# Nanobody edits against a nucleotidyltransferase family protein

The target is a nucleotidyltransferase family protein from a Deltaproteobacteria bacterium.

Target sequence: MSWISVLVLAAGKGQRAGLQKLLLPWRGKTIIEEVIETFLMTKVSEVVVVLGRDYEILRNILSKYPVKVVYNINYATGKASSIKKGLQVIDVRCEGILIAMGDMPLIDPELVNRMIDVFLEKRKIVVPVWEGKKGHPVLFPRAFQAELMKITGDEGGKGIVEKFHSSVFELVTDSPTILMDVDTFEDYERIIEYARSVGYFDK

Starting nanobody, numbered sequentially along the chain: QVQLVESGGGLVQAGGSLRLSCAASGSISGALIIGWYRQAPGKQRELVAAIINGSRPVYADSVKGRFTLSRDNAKNTVYLQMNSLKPEDTAVYYCNVLLRNSYWGQGTQVTVSS

All structures and binding changes here are computed predictions, not experimental observations.

## The CDR loops around target Leu23 and Phe185

In the binder, Leu32 rests against target Pro25 and Phe185, and Ile52 against target Leu23, Pro25 and Thr30. What does changing leucine 32 to glutamine and isoleucine 52 to tyrosine do to binding?

Predicted binding weakens greatly, and no reliable bound structure emerges. Added polarity and bulk may both suit this greasy surface poorly.

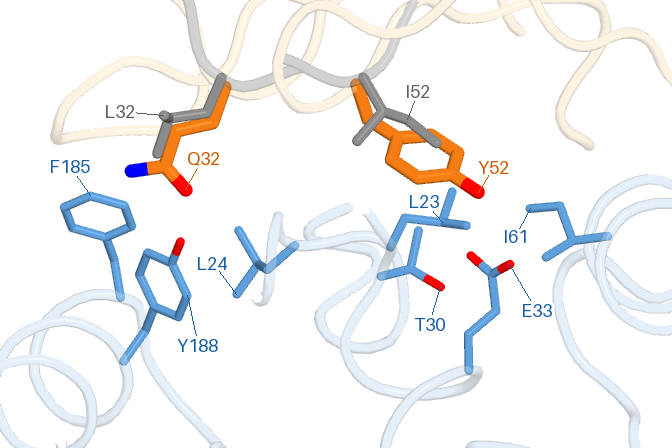
Leucine 32 to glutamine and isoleucine 52 to tyrosine are overlaid on the earlier pose near target Leu23 and Phe185, with old side chains gray, new ones orange and target residues blue. Only one of the repeated predictions is pictured each time, with dashes for its possible hydrogen bonds; a bond that most other predictions lack is treated as absent in the text.

Binder Tyr59 makes a backbone hydrogen bond to target Asn60, while binder Arg100 touches target Phe185 and forms a salt bridge with Glu189. Is changing isoleucine 52 to histidine, tyrosine 59 to serine and arginine 100 to lysine harmful or helpful?

Very harmful, the prediction suggests. The binder's placement becomes uncertain. Lysine keeps the charge and serine the backbone, so polar histidine is the likeliest cause.

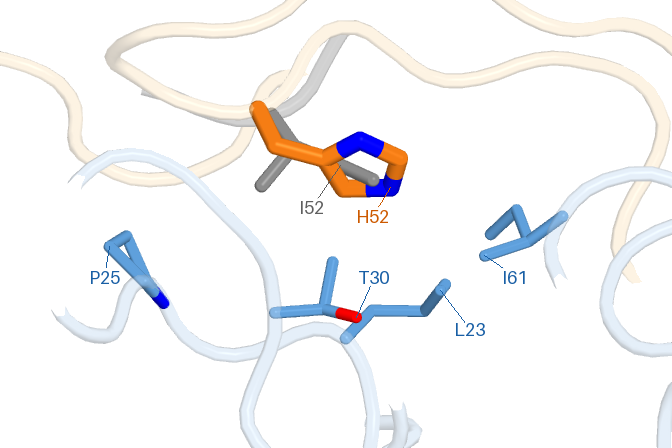
Isoleucine 52 to histidine appears beside target Leu23, Pro25 and Thr30.

Binder Ile33 nestles against target Leu23 and Leu24. If you changed isoleucine 33 to serine and tyrosine 59 to leucine, what would you anticipate?

A steep decline in predicted binding follows, without a dependable complex. Small, polar serine probably covers the two leucines poorly.

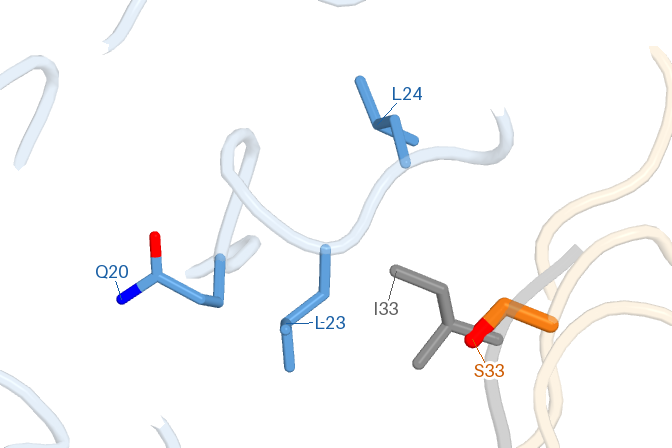
Isoleucine 33 to serine appears with target Gln20, Leu23 and Leu24.

Binder Tyr59 and Arg100 still engage target Asn60, Phe185 and Glu189. Can you say what changing tyrosine 59 to lysine and arginine 100 to phenylalanine does to the interaction?

It loosens in the model. The backbone bond survives, but the new ring only grazes target Phe185 and cannot form the salt bridge, which may explain the loss.

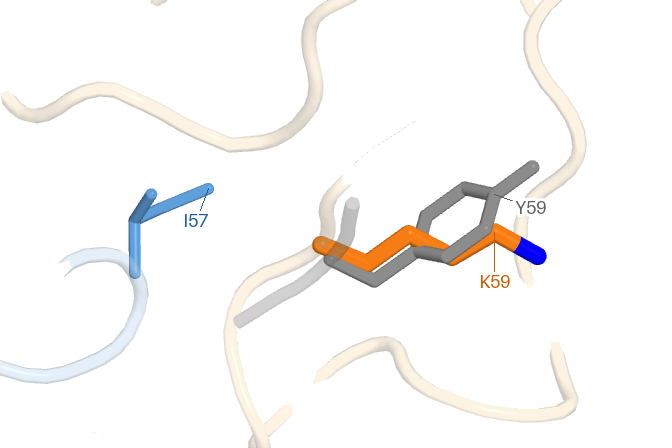
Tyrosine 59 to lysine is shown near target Ile57.

What does changing isoleucine 33 to leucine, at the target's leucine pair, and arginine 100 to tyrosine, at the salt bridge, do to binding?

Computed binding weakens sharply, leaving no trustworthy contacts to inspect. Lost charge or altered shape could be responsible, and this design cannot separate them.

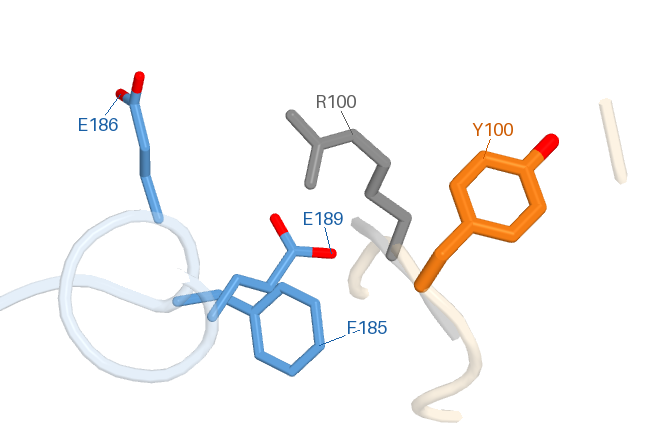
Arginine 100 to tyrosine appears with target Phe185, Glu186 and Glu189.

Binder Leu99 only brushes target Phe185, whereas binder Ile52 sits snugly by target Leu23. Is changing isoleucine 52 to threonine, tyrosine 59 to arginine and leucine 99 to glycine harmful or helpful?

Harmful, by prediction. Binder Thr52 hardly reaches target Leu23 and loses Pro25 and Thr30, while the other edited positions keep their contacts. The lost packing seems to outweigh gains elsewhere, including a salt bridge from binder Arg56 to target Glu33.

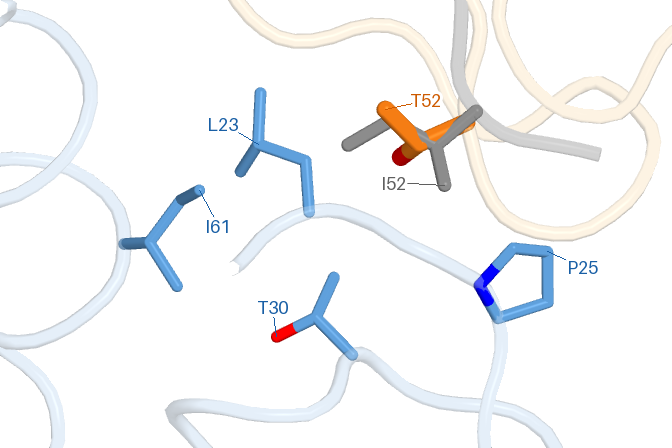
Isoleucine 52 to threonine is drawn with target Leu23, Pro25 and Thr30.

Binder Asn53, like Leu32, leans on target Pro25. If you changed leucine 32 to isoleucine and asparagine 53 to valine, what would you expect?

Predicted binding improves, and both edits carry forward into the best design so far. Both positions keep their partners, binder Asp61 gains a backbone hydrogen bond to target Glu56, and binder Ile52 loses target Thr30. Valine may suit proline's nonpolar ring better than an amide does, though neither edit is tested alone.

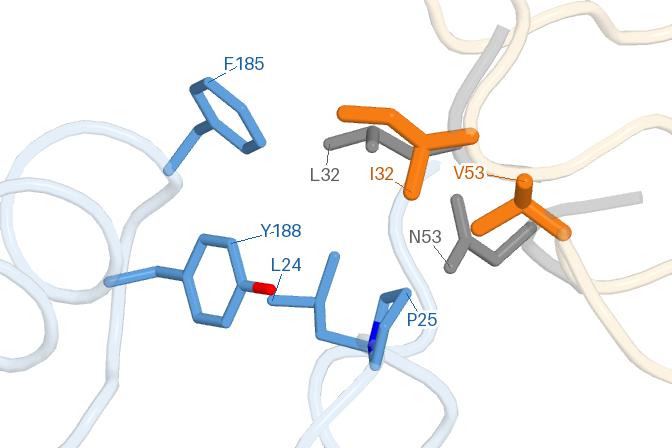
Leucine 32 to isoleucine and asparagine 53 to valine appear near target Pro25 and Phe185.

## The hydrophobic surface from target Ile57 to Leu19

Binder Val58 lies against target Ile57 and Ile61. Can you say what changing valine 58 to threonine, along with the salt-bridging arginine 100 to asparagine, does to the interaction?

The modelled interaction loosens greatly, with no settled arrangement. A hydroxyl facing two isoleucines is probably costly, as may be the missing charge.

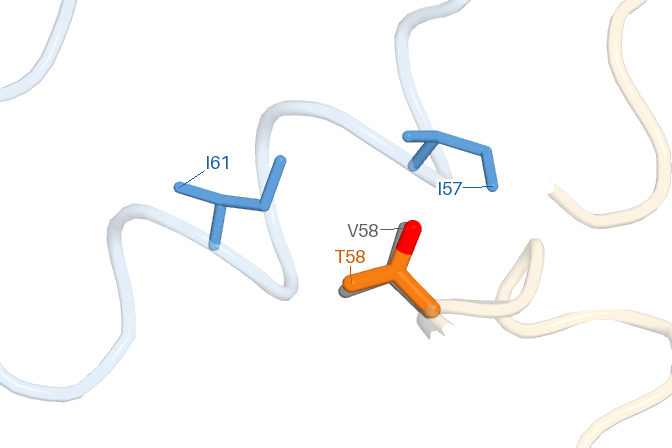
Valine 58 to threonine is overlaid on the earlier pose beside target Ile57 and Ile61.

Binder Leu98 touches target Leu19 and Phe185, while binder Ile33 and Arg100 retain their original partners. What does changing isoleucine 33 to tyrosine, leucine 98 to phenylalanine and arginine 100 to tyrosine do to binding?

It is predicted to weaken severely. The binder cannot be placed reliably, perhaps because three aromatic rings crowd the interface.

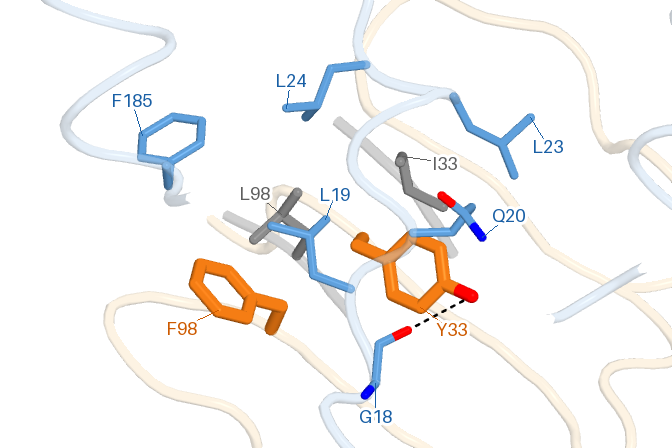
Isoleucine 33 to tyrosine and leucine 98 to phenylalanine appear with target Leu19, Leu23 and Phe185.

Binder Ile33, Ile52 and Leu98 together cover target Leu19, Leu23, Leu24, Pro25 and Phe185. Is changing isoleucine 33 to leucine, isoleucine 52 to valine and leucine 98 to isoleucine harmful or helpful?

Very harmful in the computation. Binder Leu33 loses target Leu24, Val52 trades target Pro25 for Thr30, and Ile98 keeps its partners. Binder Trp104 also leaves target Ala17, but these modest shifts do not readily explain so large a drop.

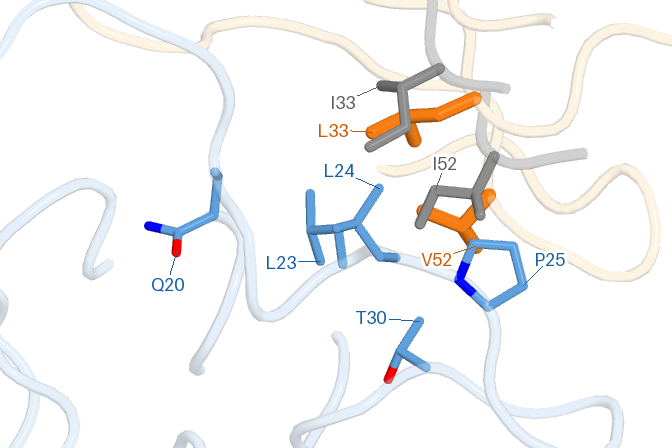
Isoleucine 52 to valine and isoleucine 33 to leucine appear near target Leu23, Leu24 and Pro25.

Binder Asn96 has no lasting contact, unlike Tyr59 at target Asn60 and Leu98 at target Leu19 and Phe185. What would you anticipate from changing tyrosine 59 to leucine, asparagine 96 to lysine and leucine 98 to threonine?

A large decline is predicted, and the complex is ill defined. Threonine may sacrifice hydrophobic contact, and lysine may be hard to accommodate.

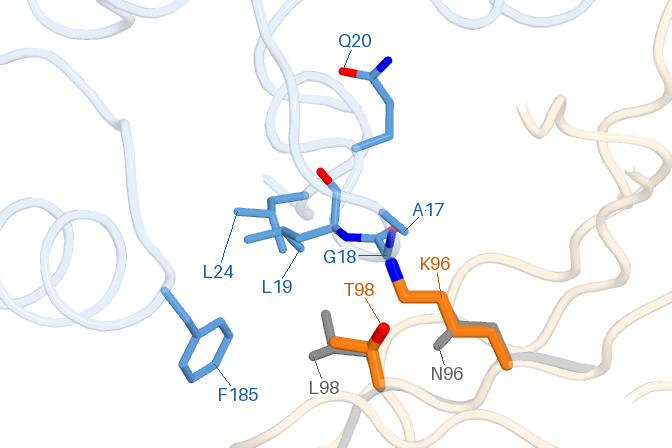
Leucine 98 to threonine and asparagine 96 to lysine are overlaid on the earlier pose near target Leu19 and Phe185.

Binder Ile52 currently touches target Leu23 and Pro25. Can you say what changing isoleucine 52 to serine and the unengaged asparagine 96 to leucine does to the interaction?

It loosens drastically in the model, with no convincing placement. Serine probably leaves a gap, though the edit at 96 may contribute.

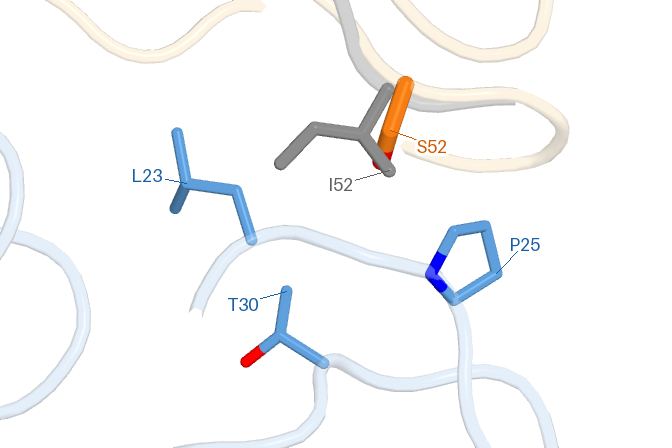
Isoleucine 52 to serine is overlaid on the earlier pose beside target Leu23, Pro25 and Thr30.

In the binder, Ile33 meets target Leu23 and Leu24, Val53 meets target Pro25, and Leu98 meets target Leu19 and Phe185. What does changing isoleucine 33 to leucine, valine 53 to threonine and leucine 98 to valine do to binding?

Predicted binding strengthens, and all three edits are kept. Leu33 holds only target Leu23, Thr53 shifts to target Lys29, and Val98 keeps both partners. Binder Tyr37 gains a hydrogen bond to the backbone of target Gln20, while binder Arg100 loses its salt bridge. The smaller valine may let the surfaces settle differently. Leucine 33 also appears in two much poorer designs, so its value seems to depend on context.

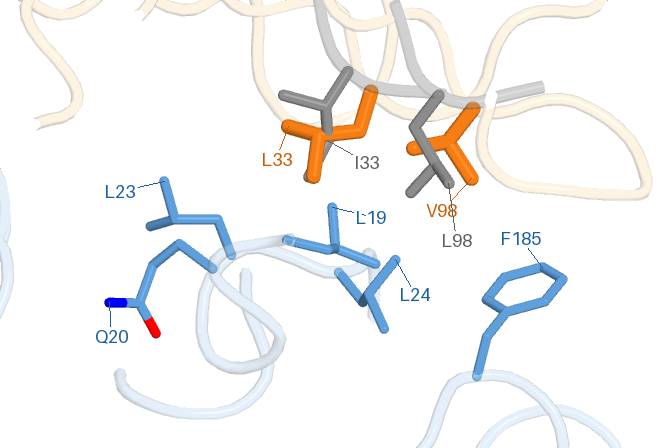
Isoleucine 33 to leucine and leucine 98 to valine appear with target Leu19, Gln20 and Leu23.

## The rim near target Leu19, Pro25 and Phe185

Binder Pro57 makes no steady contact, and binder Ser102 just skims target Leu19. Is changing proline 57 to isoleucine and serine 102 to aspartate harmful or helpful?

Helpful, according to the model, and both edits join the best design so far. Asp102 sits more fully against target Leu19, while binder Ile57 remains unengaged. Binder Ala60 moves from target Glu56 to target Ile57, and binder Tyr59 loses its backbone bond. The added contact or a backbone freed of proline could account for the gain.

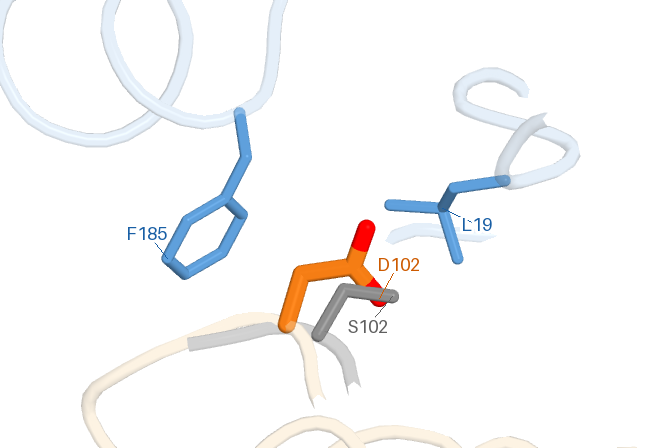
Serine 102 to aspartate is shown with target Leu19 and Phe185.

In the binder, Thr53 now touches target Gly28 and Lys29, Ser55 has no stable partner, and Asp102 touches target Leu19. What would you expect from changing threonine 53 to valine, serine 55 to aspartate and aspartate 102 to valine?

Computed binding improves, and these edits carry forward. Val53 spans target Pro25, Gly28, Lys29 and Thr30, Val102 switches to target Phe185, and Asp55 finds no partner. Broader nonpolar contact is a plausible reason.

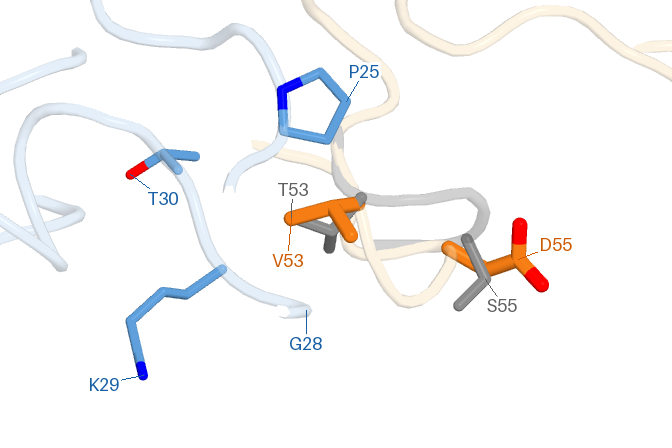
Threonine 53 to valine and serine 55 to aspartate appear near target Pro25, Gly28, Lys29 and Thr30.

In the binder, Ile32 touches target Pro25, Tyr59 again bonds to target Asn60, and Arg100 scarcely reaches target Phe185 and Glu189. Can you say what changing isoleucine 32 to aspartate, tyrosine 59 to leucine and arginine 100 to tyrosine does to the interaction?

It is predicted to loosen. All three positions keep their contacts, so these offer no explanation. Placing a charge against proline may carry a cost in shedding water.

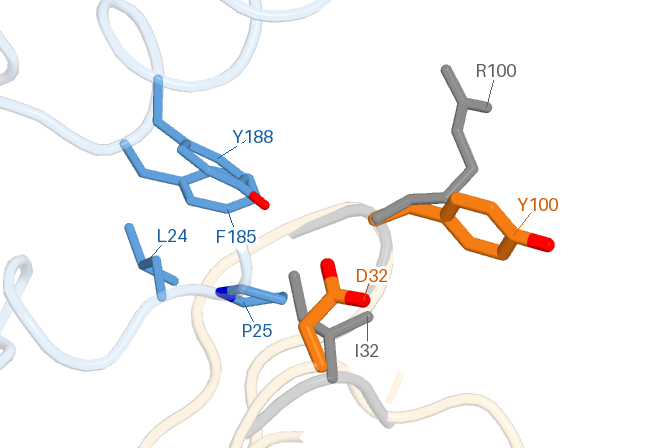
Isoleucine 32 to aspartate and arginine 100 to tyrosine appear with target Pro25 and Phe185.

Binder Ile32 and Val53 share target Pro25, with the valine also covering target Gly28 through Thr30. What does changing isoleucine 32 to leucine and valine 53 to glycine do to binding?

Modelled binding weakens. Leu32 adds target Phe185, but Gly53 keeps only a faint touch on target Pro25, and binder Ile52 loses target Leu23 and Ile61. The valine probably supports its neighbor as well as covering the target.

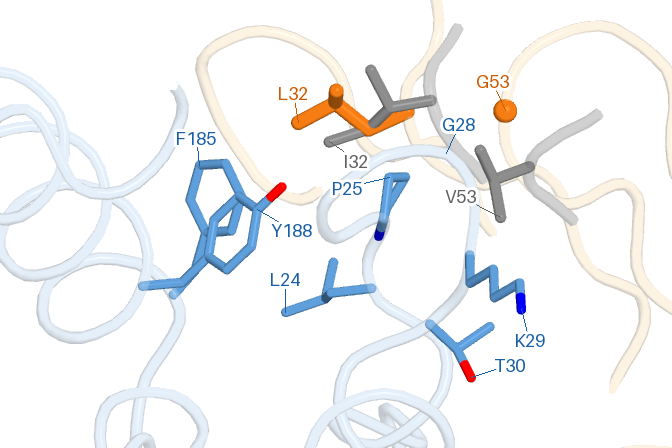
Isoleucine 32 to leucine and valine 53 to glycine appear near target Pro25, Lys29 and Phe185.

## The whole interface

The best design overall comes from the edits threonine 53 to valine, serine 55 to aspartate and aspartate 102 to valine, and it inherits Ile32, Leu33, Ile57 and Val98. It is predicted to bind far better than the start, with a confidently modelled interface.

Final sequence: QVQLVESGGGLVQAGGSLRLSCAASGSISGAILIGWYRQAPGKQRELVAAIIVGDRIVYADSVKGRFTLSRDNAKNTVYLQMNSLKPEDTAVYYCNVVLRNVYWGQGTQVTVSS

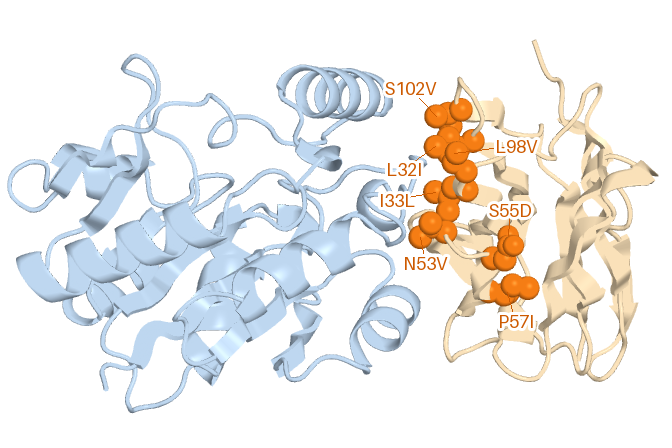
The final complex shows the target in pale blue and the binder in pale orange, with side chains that differ from the start as orange spheres.

The predictions favor compact aliphatic side chains on the binder: Ile32, Leu33, Ile52 and Val53 over the target stretch from Leu23 to Thr30, Val58 against target Ile57 and Ile61, and Val98 and Val102 at target Phe185. Polar links accompany them, from binder Tyr37, Gln44, Arg56 and Asp61 to target Gln20, Tyr75, Glu33 and Arg59 respectively, though no edit tests these directly.

The predictions disfavor replacing binder Ile52, reducing position 53 to glycine, or putting polar or aromatic groups at 33 and 98, or polar ones at 32 and 58. Designs altering binder Tyr59, Asn96 or Arg100 also all fare worse. Because edits always come in groups, these preferences are inferences, and even swaps among leucine, isoleucine and valine are best judged together with their neighbors.